The target is a bacterial WGR domain-containing protein.

Target sequence: MSQTIVKSTALFFKDGTSDKEYNAMIEEVAGGYLVNFAYGRRGNATSTGTKTTSPVTLDAAEKIYAKLVQEKTSKGYVPDGAGT

Starting nanobody, numbered sequentially along the chain: QVQLVESGGGSVQAGGSLRLSCAASGNTRSLIAMGWFRQGPGKEREGVASIVLAFGKAYYTDSVKGRFTISQDNAKNTIYLQMNSLKPEDTAMYFCAGIAREFVRLTAPSSYAYWGRGTQVTVSS

Here is the predicted structure of the unmutated complex.
Amino acid sequence: MSQTIVKSTALFFKDGTSDKEYNAMIEEVAGGYLVNFAYGRRGNATSTGTKTTSPVTLDAAEKIYAKLVQEKTSKGYVPDGAGT
Amino acid sequence: QVQLVESGGGSVQAGGSLRLSCAASGNTRSLIAMGWFRQGPGKEREGVASIVLAFGKAYYTDSVKGRFTISQDNAKNTIYLQMNSLKPEDTAMYFCAGIAREFVRLTAPSSYAYWGRGTQVTVSS
């Protein structure tokens, strides 16, 4: 399989009764890169989407990805960073 | 830490079907992707199928495309490999593996931090 996911992260928000998950990824495809996302309540079906209806450059994809991640982290989403 | 446990292996005649399961336990929220690798006698371990968990997006090696299907059960932290139209060449030890890193190359064993002990699949002519 030659498909490559260049970056991917999962972000979580839990506050009171809210228990949400947000995922973003950069995927390499023919002609460039896509920035895709998935979100929803944890344990339930997720909704998916894309910020890139057609492939873009890696530099553009990285900027879109970083903006998505920053927007979520500024709202209190955290990585599932139980590793530290 | 994450533990992966495979099941569902066995012996079957060519043309038959088997379904493998891999249950994950421990810090399963850290997993980004899971997949199946296999190693036949005297061969190197090779990727078979992988799934990016949050997106439900599956990838397959060419030799199994159209015959094998990877799937997931979100509620049980489990992935499956449905193997149809089995051939003697599919005989191998099958391993479940998991990725917890942000950067992901789905076909590279070095990207996978967690490994199961494997389950044997034997396909006789």

All structures and outcomes here are computed rather than measured, so real binding may differ.

## Phe55 to Asn

Would one anticipate that changing the binder's phenylalanine 55 to asparagine weakens binding?

Prediction: Yes, much weaker binding is anticipated. Phe55, in the CDR2 loop, lies against the target's strands at Asn23, Ala24, Met25, Asn36, Phe37 and Ala38. With asparagine, no reliable binding position emerges, suggesting that a small polar group cannot replace the ring. The starting sequence remains the parent.

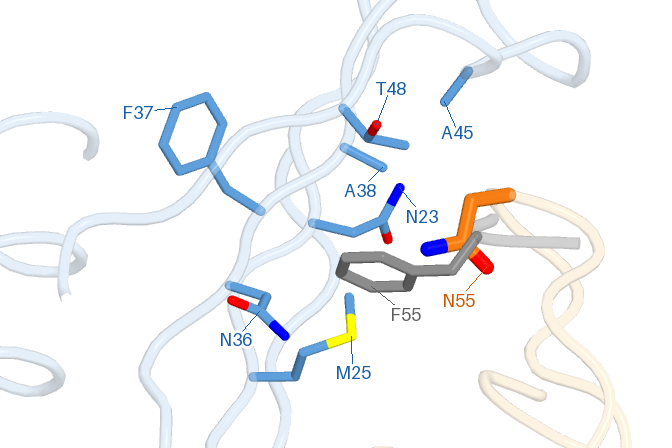
Phenylalanine 55 to asparagine near target Asn23, Met25 and Phe37, with the old side chain gray, the new one orange and target residues blue. Dashes in these pictures mark polar contacts in a single prediction; the discussion ignores those that don't recur across predictions.

## Thr107 to Ser

Is threonine 107 to serine, in CDR3, a gain, a loss or a wash?

Prediction: A wash. Threonine touches target Met1, whereas serine finds no lasting partner. The binder shifts, gaining a backbone hydrogen bond between its Val104 and target Thr4 but losing the bond from its Glu102 to target Tyr65. These changes may offset each other, and threonine stays.

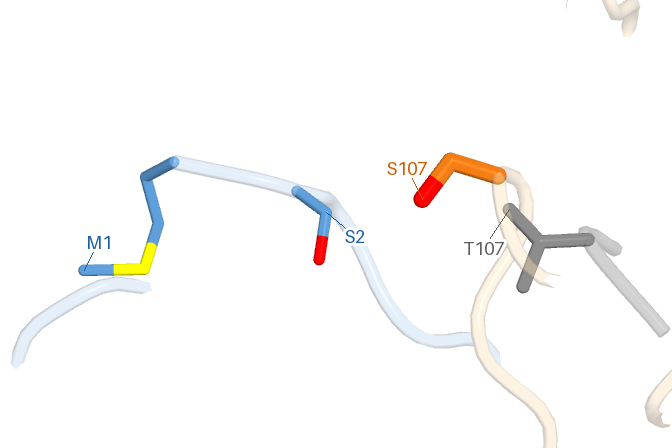
Threonine 107 to serine beside target Met1 and Ser2.

## Tyr59 to His

How does tyrosine 59 to histidine, in CDR2, change binding?

Prediction: It leaves binding about as is. Tyrosine rests against target Met1 and Gln3 and hydrogen-bonds to Glu27, while the shorter histidine only grazes Ser2 and Thr4. The lost contacts apparently contribute little. The parent sequence is unchanged.

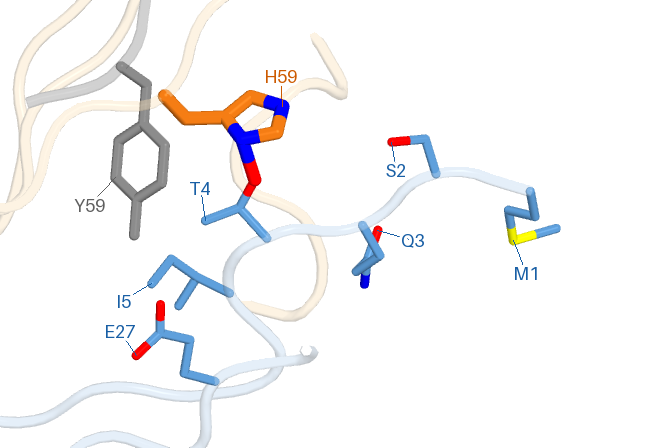
Tyrosine 59 to histidine near target Met1 to Ile5 and Glu27.

## Lys57 to Asn

Should lysine 57 to asparagine, in CDR2, bind less well than the parent sequence?

Prediction: No, comparable binding is anticipated. Lysine's salt bridge to target Glu27 becomes a hydrogen bond, so a neutral polar partner seems sufficient. Lysine is retained.

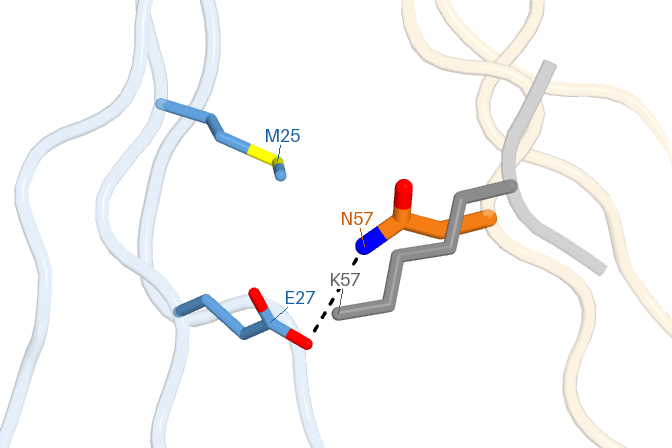
Lysine 57 to asparagine near target Met25 and Glu27.

## Phe55 to Tyr

Does phenylalanine 55 to tyrosine come out ahead, behind or even?

Prediction: Behind. Tyrosine keeps the ring and adds only a hydroxyl, yet the model cannot place this design with confidence. The patch around target Met25 and Phe37 may lack room or a partner for that polar tip. Phenylalanine stays.

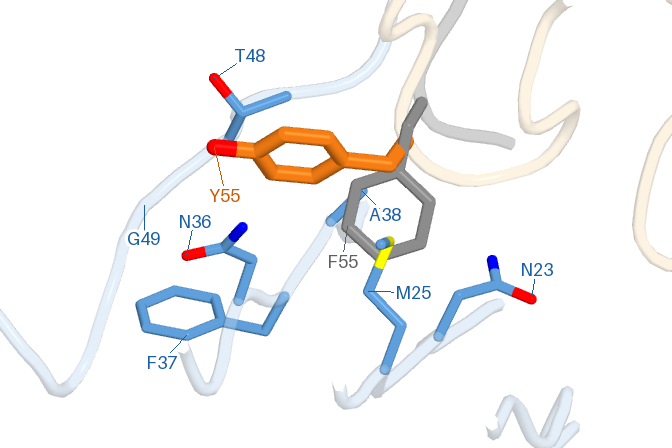
Phenylalanine 55 to tyrosine near target Asn23, Met25 and Phe37.

## Phe55 to Ile

What does phenylalanine 55 to isoleucine do to binding?

Prediction: It erodes binding severely, leaving no dependable pose. Isoleucine is hydrophobic, but short and branched, and probably cannot cover the target's strands as a flat ring does. The replacement is dropped.

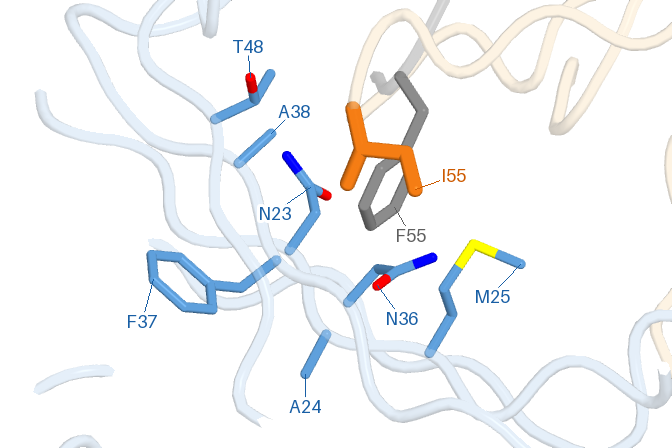
Phenylalanine 55 to isoleucine near target Ala24, Met25 and Phe37.

## Thr107 to Asp

Would one expect threonine 107 to aspartate to weaken binding?

Prediction: No, similar binding is expected. Aspartate touches target Met1 as threonine does, although binder Glu102 loses its hydrogen bond to target Tyr65. This spot by the target's N-terminus seems to tolerate a negative charge. The parent sequence stands.

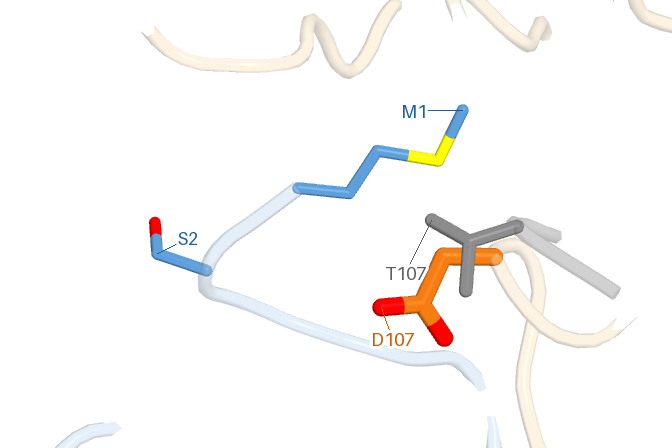
Threonine 107 to aspartate beside target Met1 and Ser2.

## Phe55 to Trp

Gain, loss or wash for phenylalanine 55 to tryptophan?

Prediction: A loss. Phenylalanine's snug contacts give way to an uncertain pose, perhaps because the double ring is too bulky. Like tyrosine, tryptophan fares less badly than asparagine or isoleucine, hinting that aromatic shape counts. Phenylalanine is kept.

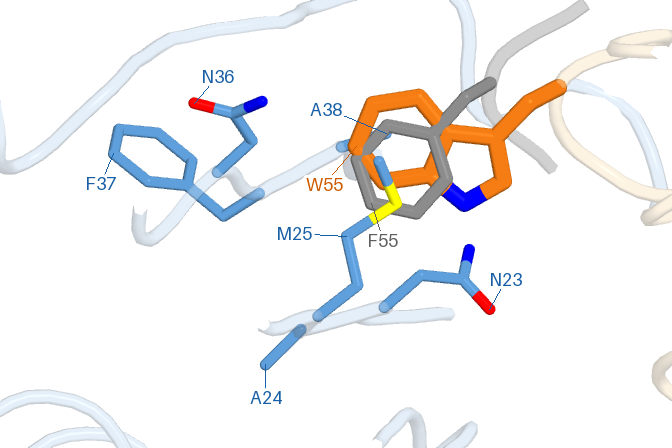
Phenylalanine 55 to tryptophan near target Asn23, Met25 and Ala38.

## Ile32 to Val

How does isoleucine 32 to valine, in CDR1, affect binding?

Prediction: It changes little. Isoleucine leans on target Ser8, and valine on Ala10 of the same strand. One small contact appears to substitute for another, and the parent sequence keeps isoleucine.

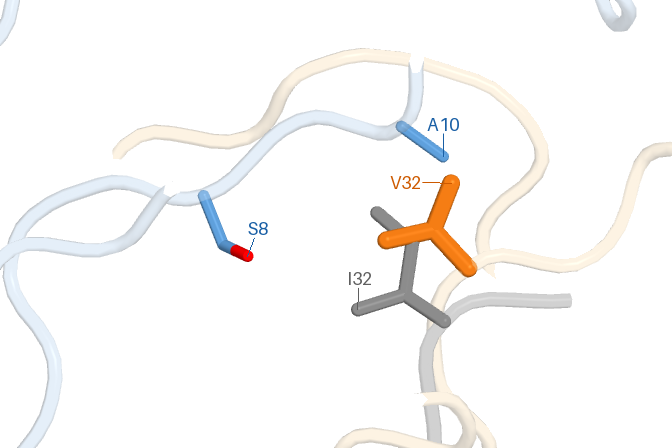
Isoleucine 32 to valine near target Ser8 and Ala10.

## Phe55 to Ser

Is weaker binding anticipated for phenylalanine 55 to serine?

Prediction: Yes, far weaker. No trustworthy pose is found. Small, polar serine offers almost none of the surface that phenylalanine lays across the target's strands, which likely explains the result. The replacement is discarded.

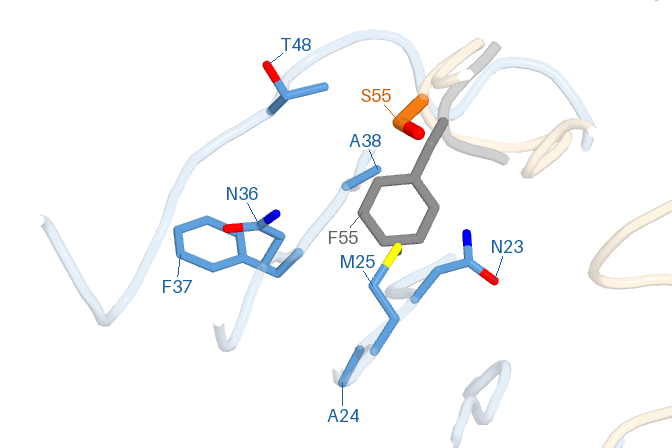
Phenylalanine 55 to serine near target Asn23, Met25 and Phe37.

## Val104 to Phe

Is valine 104 to phenylalanine, in CDR3, a gain, a loss or a wash?

Prediction: A gain. Valine only brushes target Thr4, Ile5 and Val6. Phenylalanine settles against Ile5 and Ser8 and forms a backbone-to-backbone hydrogen bond with Val6, while binder Phe103 gains contact with target Lys7. Any residue here has those backbone atoms, so the larger side chain probably helps by seating the loop along the strand. This design becomes the parent sequence.

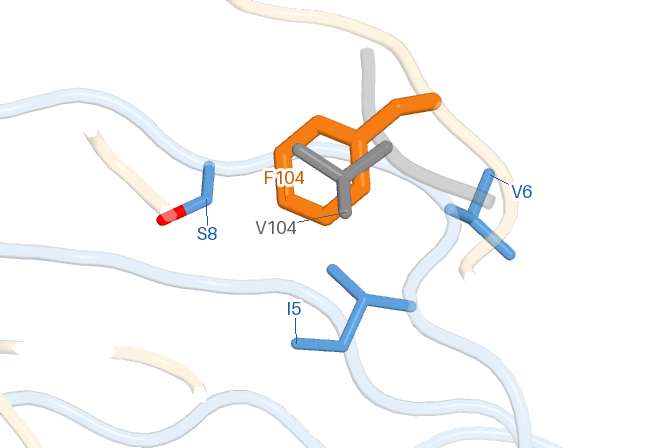
Valine 104 to phenylalanine beside target Ile5, Val6 and Ser8.

## Ile32 to Leu

What effect does isoleucine 32 to leucine have on binding?

Prediction: It boosts binding. In the current parent, isoleucine hardly reaches target Ser8, whereas leucine sits against Thr9. Binder Glu102 loses contact with Thr9, and binder Phe103 with Lys7. Leucine branches farther from the backbone than isoleucine or valine, which may suit this strand better. Leu32 joins Phe104 in the parent sequence.

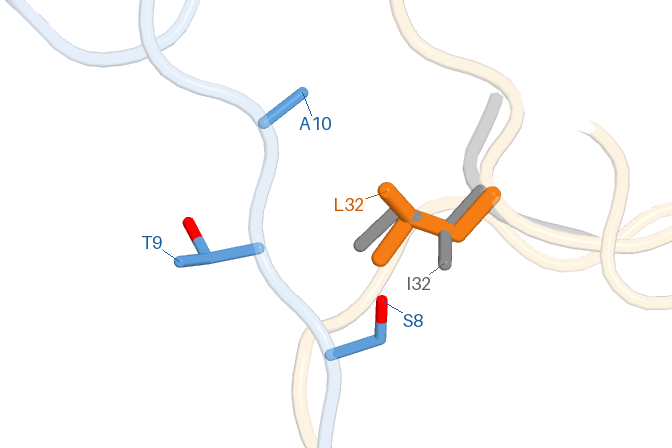
Isoleucine 32 to leucine beside target Ser8, Thr9 and Ala10.

## Phe103 to Arg

Would one anticipate poorer binding from phenylalanine 103 to arginine, in CDR3?

Prediction: Yes, much poorer. Phenylalanine rests on target Ile5. Arginine instead contacts Val6 and hydrogen-bonds to its backbone, but brings a positive charge near Lys7. The binder shifts, and despite new contacts with target Gln3 and Ser8, its Leu32 leaves Thr9, Val52 leaves Met25 and Tyr59 leaves Thr4. Repulsion and lost hydrophobic contact plausibly outweigh the new bonds. Phe103 stays.

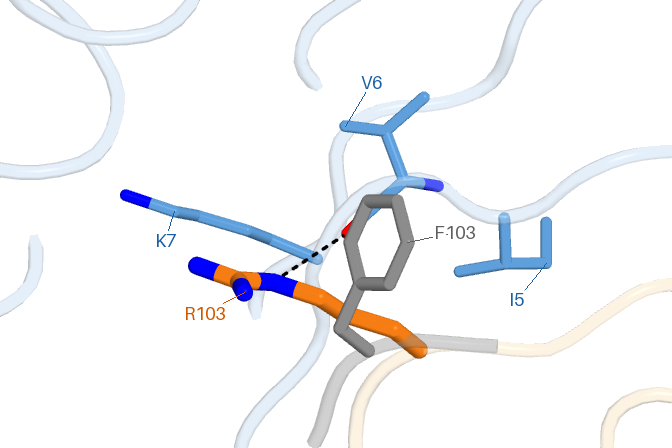
Phenylalanine 103 to arginine near target Ile5, Val6 and Lys7.

## Thr107 to Ser with Leu32 and Phe104

In the current parent sequence, is threonine 107 to serine a gain, a loss or a wash?

Prediction: A loss. Threonine skims target Gln3, and serine skims Met1 and Gln3, so the contacts do not explain the result. The same replacement was neutral in the starting sequence, a reminder that context can matter. Threonine is retained.

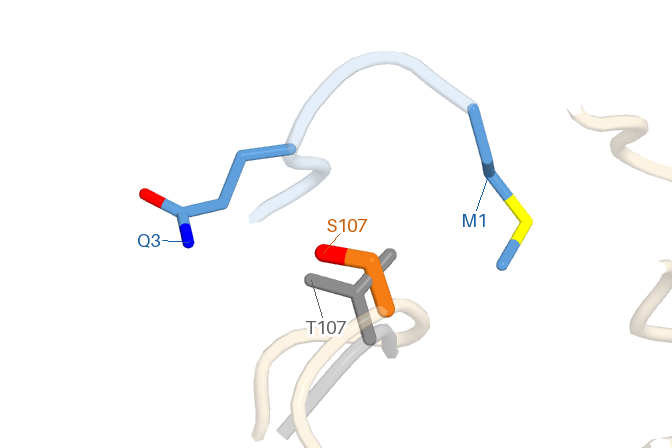
Threonine 107 to serine near target Met1 and Gln3.

## Glu102 to Gly

How does glutamate 102 to glycine, in CDR3, alter binding?

Prediction: It erodes binding sharply. Glutamate lies against target Lys7, pairs backbones with Ser8 and hydrogen-bonds to Tyr65 on a helix. Glycine keeps only a faint touch on Ser8. Other contacts rearrange, with binder Phe104 gaining a backbone bond to target Ile5 while Leu32, Val52 and Tyr59 lose Thr9, Met25 and Thr4. Removing the side chain probably frees the loop from an anchor. The parent sequence stands.

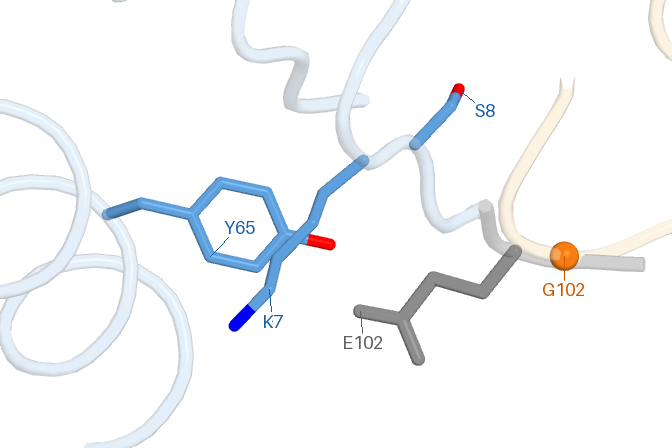
Glutamate 102 to glycine near target Lys7, Ser8 and Tyr65.

## Glu102 to Asp

Should glutamate 102 to aspartate bind less well than the parent sequence?

Prediction: Yes, far weaker binding is anticipated. Aspartate keeps the charge and the backbone bond to target Ser8, but misses Lys7 and Tyr65. Binder Arg29 gains a salt bridge to target Asp80, while Val52 loses Met25 and Phe103 trades Ile5 for Val6. Glutamate's extra length seems important, although the Tyr65 bond alone may not explain this, since earlier designs lost it at little predicted cost. Glutamate stays.

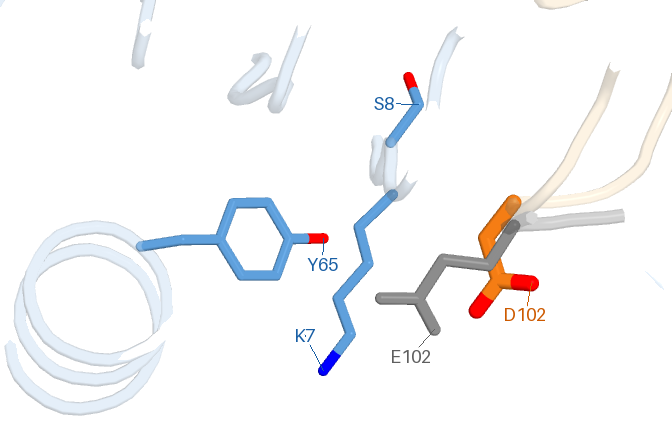
Glutamate 102 to aspartate near target Lys7, Ser8 and Tyr65.

## What the predictions favor

The best design combines valine 104 to phenylalanine with isoleucine 32 to leucine. It is predicted to bind far better than the start, with moderate confidence in the modelled interface.

Final sequence: QVQLVESGGGSVQAGGSLRLSCAASGNTRSLLAMGWFRQGPGKEREGVASIVLAFGKAYYTDSVKGRFTISQDNAKNTIYLQMNSLKPEDTAMYFCAGIAREFFRLTAPSSYAYWGRGTQVTVSS

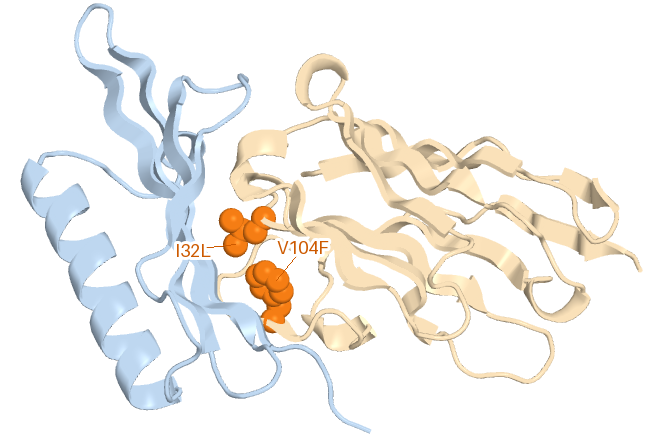
The final complex, with the target pale blue, the binder pale orange and the side chains of Leu32 and Phe104 as orange spheres.

The predictions favor phenylalanine at binder position 55, covering the target's strands around Met25 and Phe37. They also favor CDR3 running along target Thr4 to Ser8, held by backbone hydrogen bonds from Glu102, Phe104 and Leu106. This arrangement prefers a full-length glutamate at 102 and aromatic rings at 103 and 104, with leucine at 32 reaching target Thr9.

Binder positions 57 and 59 appear more forgiving, at least in the starting sequence, while tolerance at 107 depends on context. The predictions argue against smaller, bulkier or more polar residues at 55, a shortened side chain at 102, and a positive charge at 103 beside target Lys7.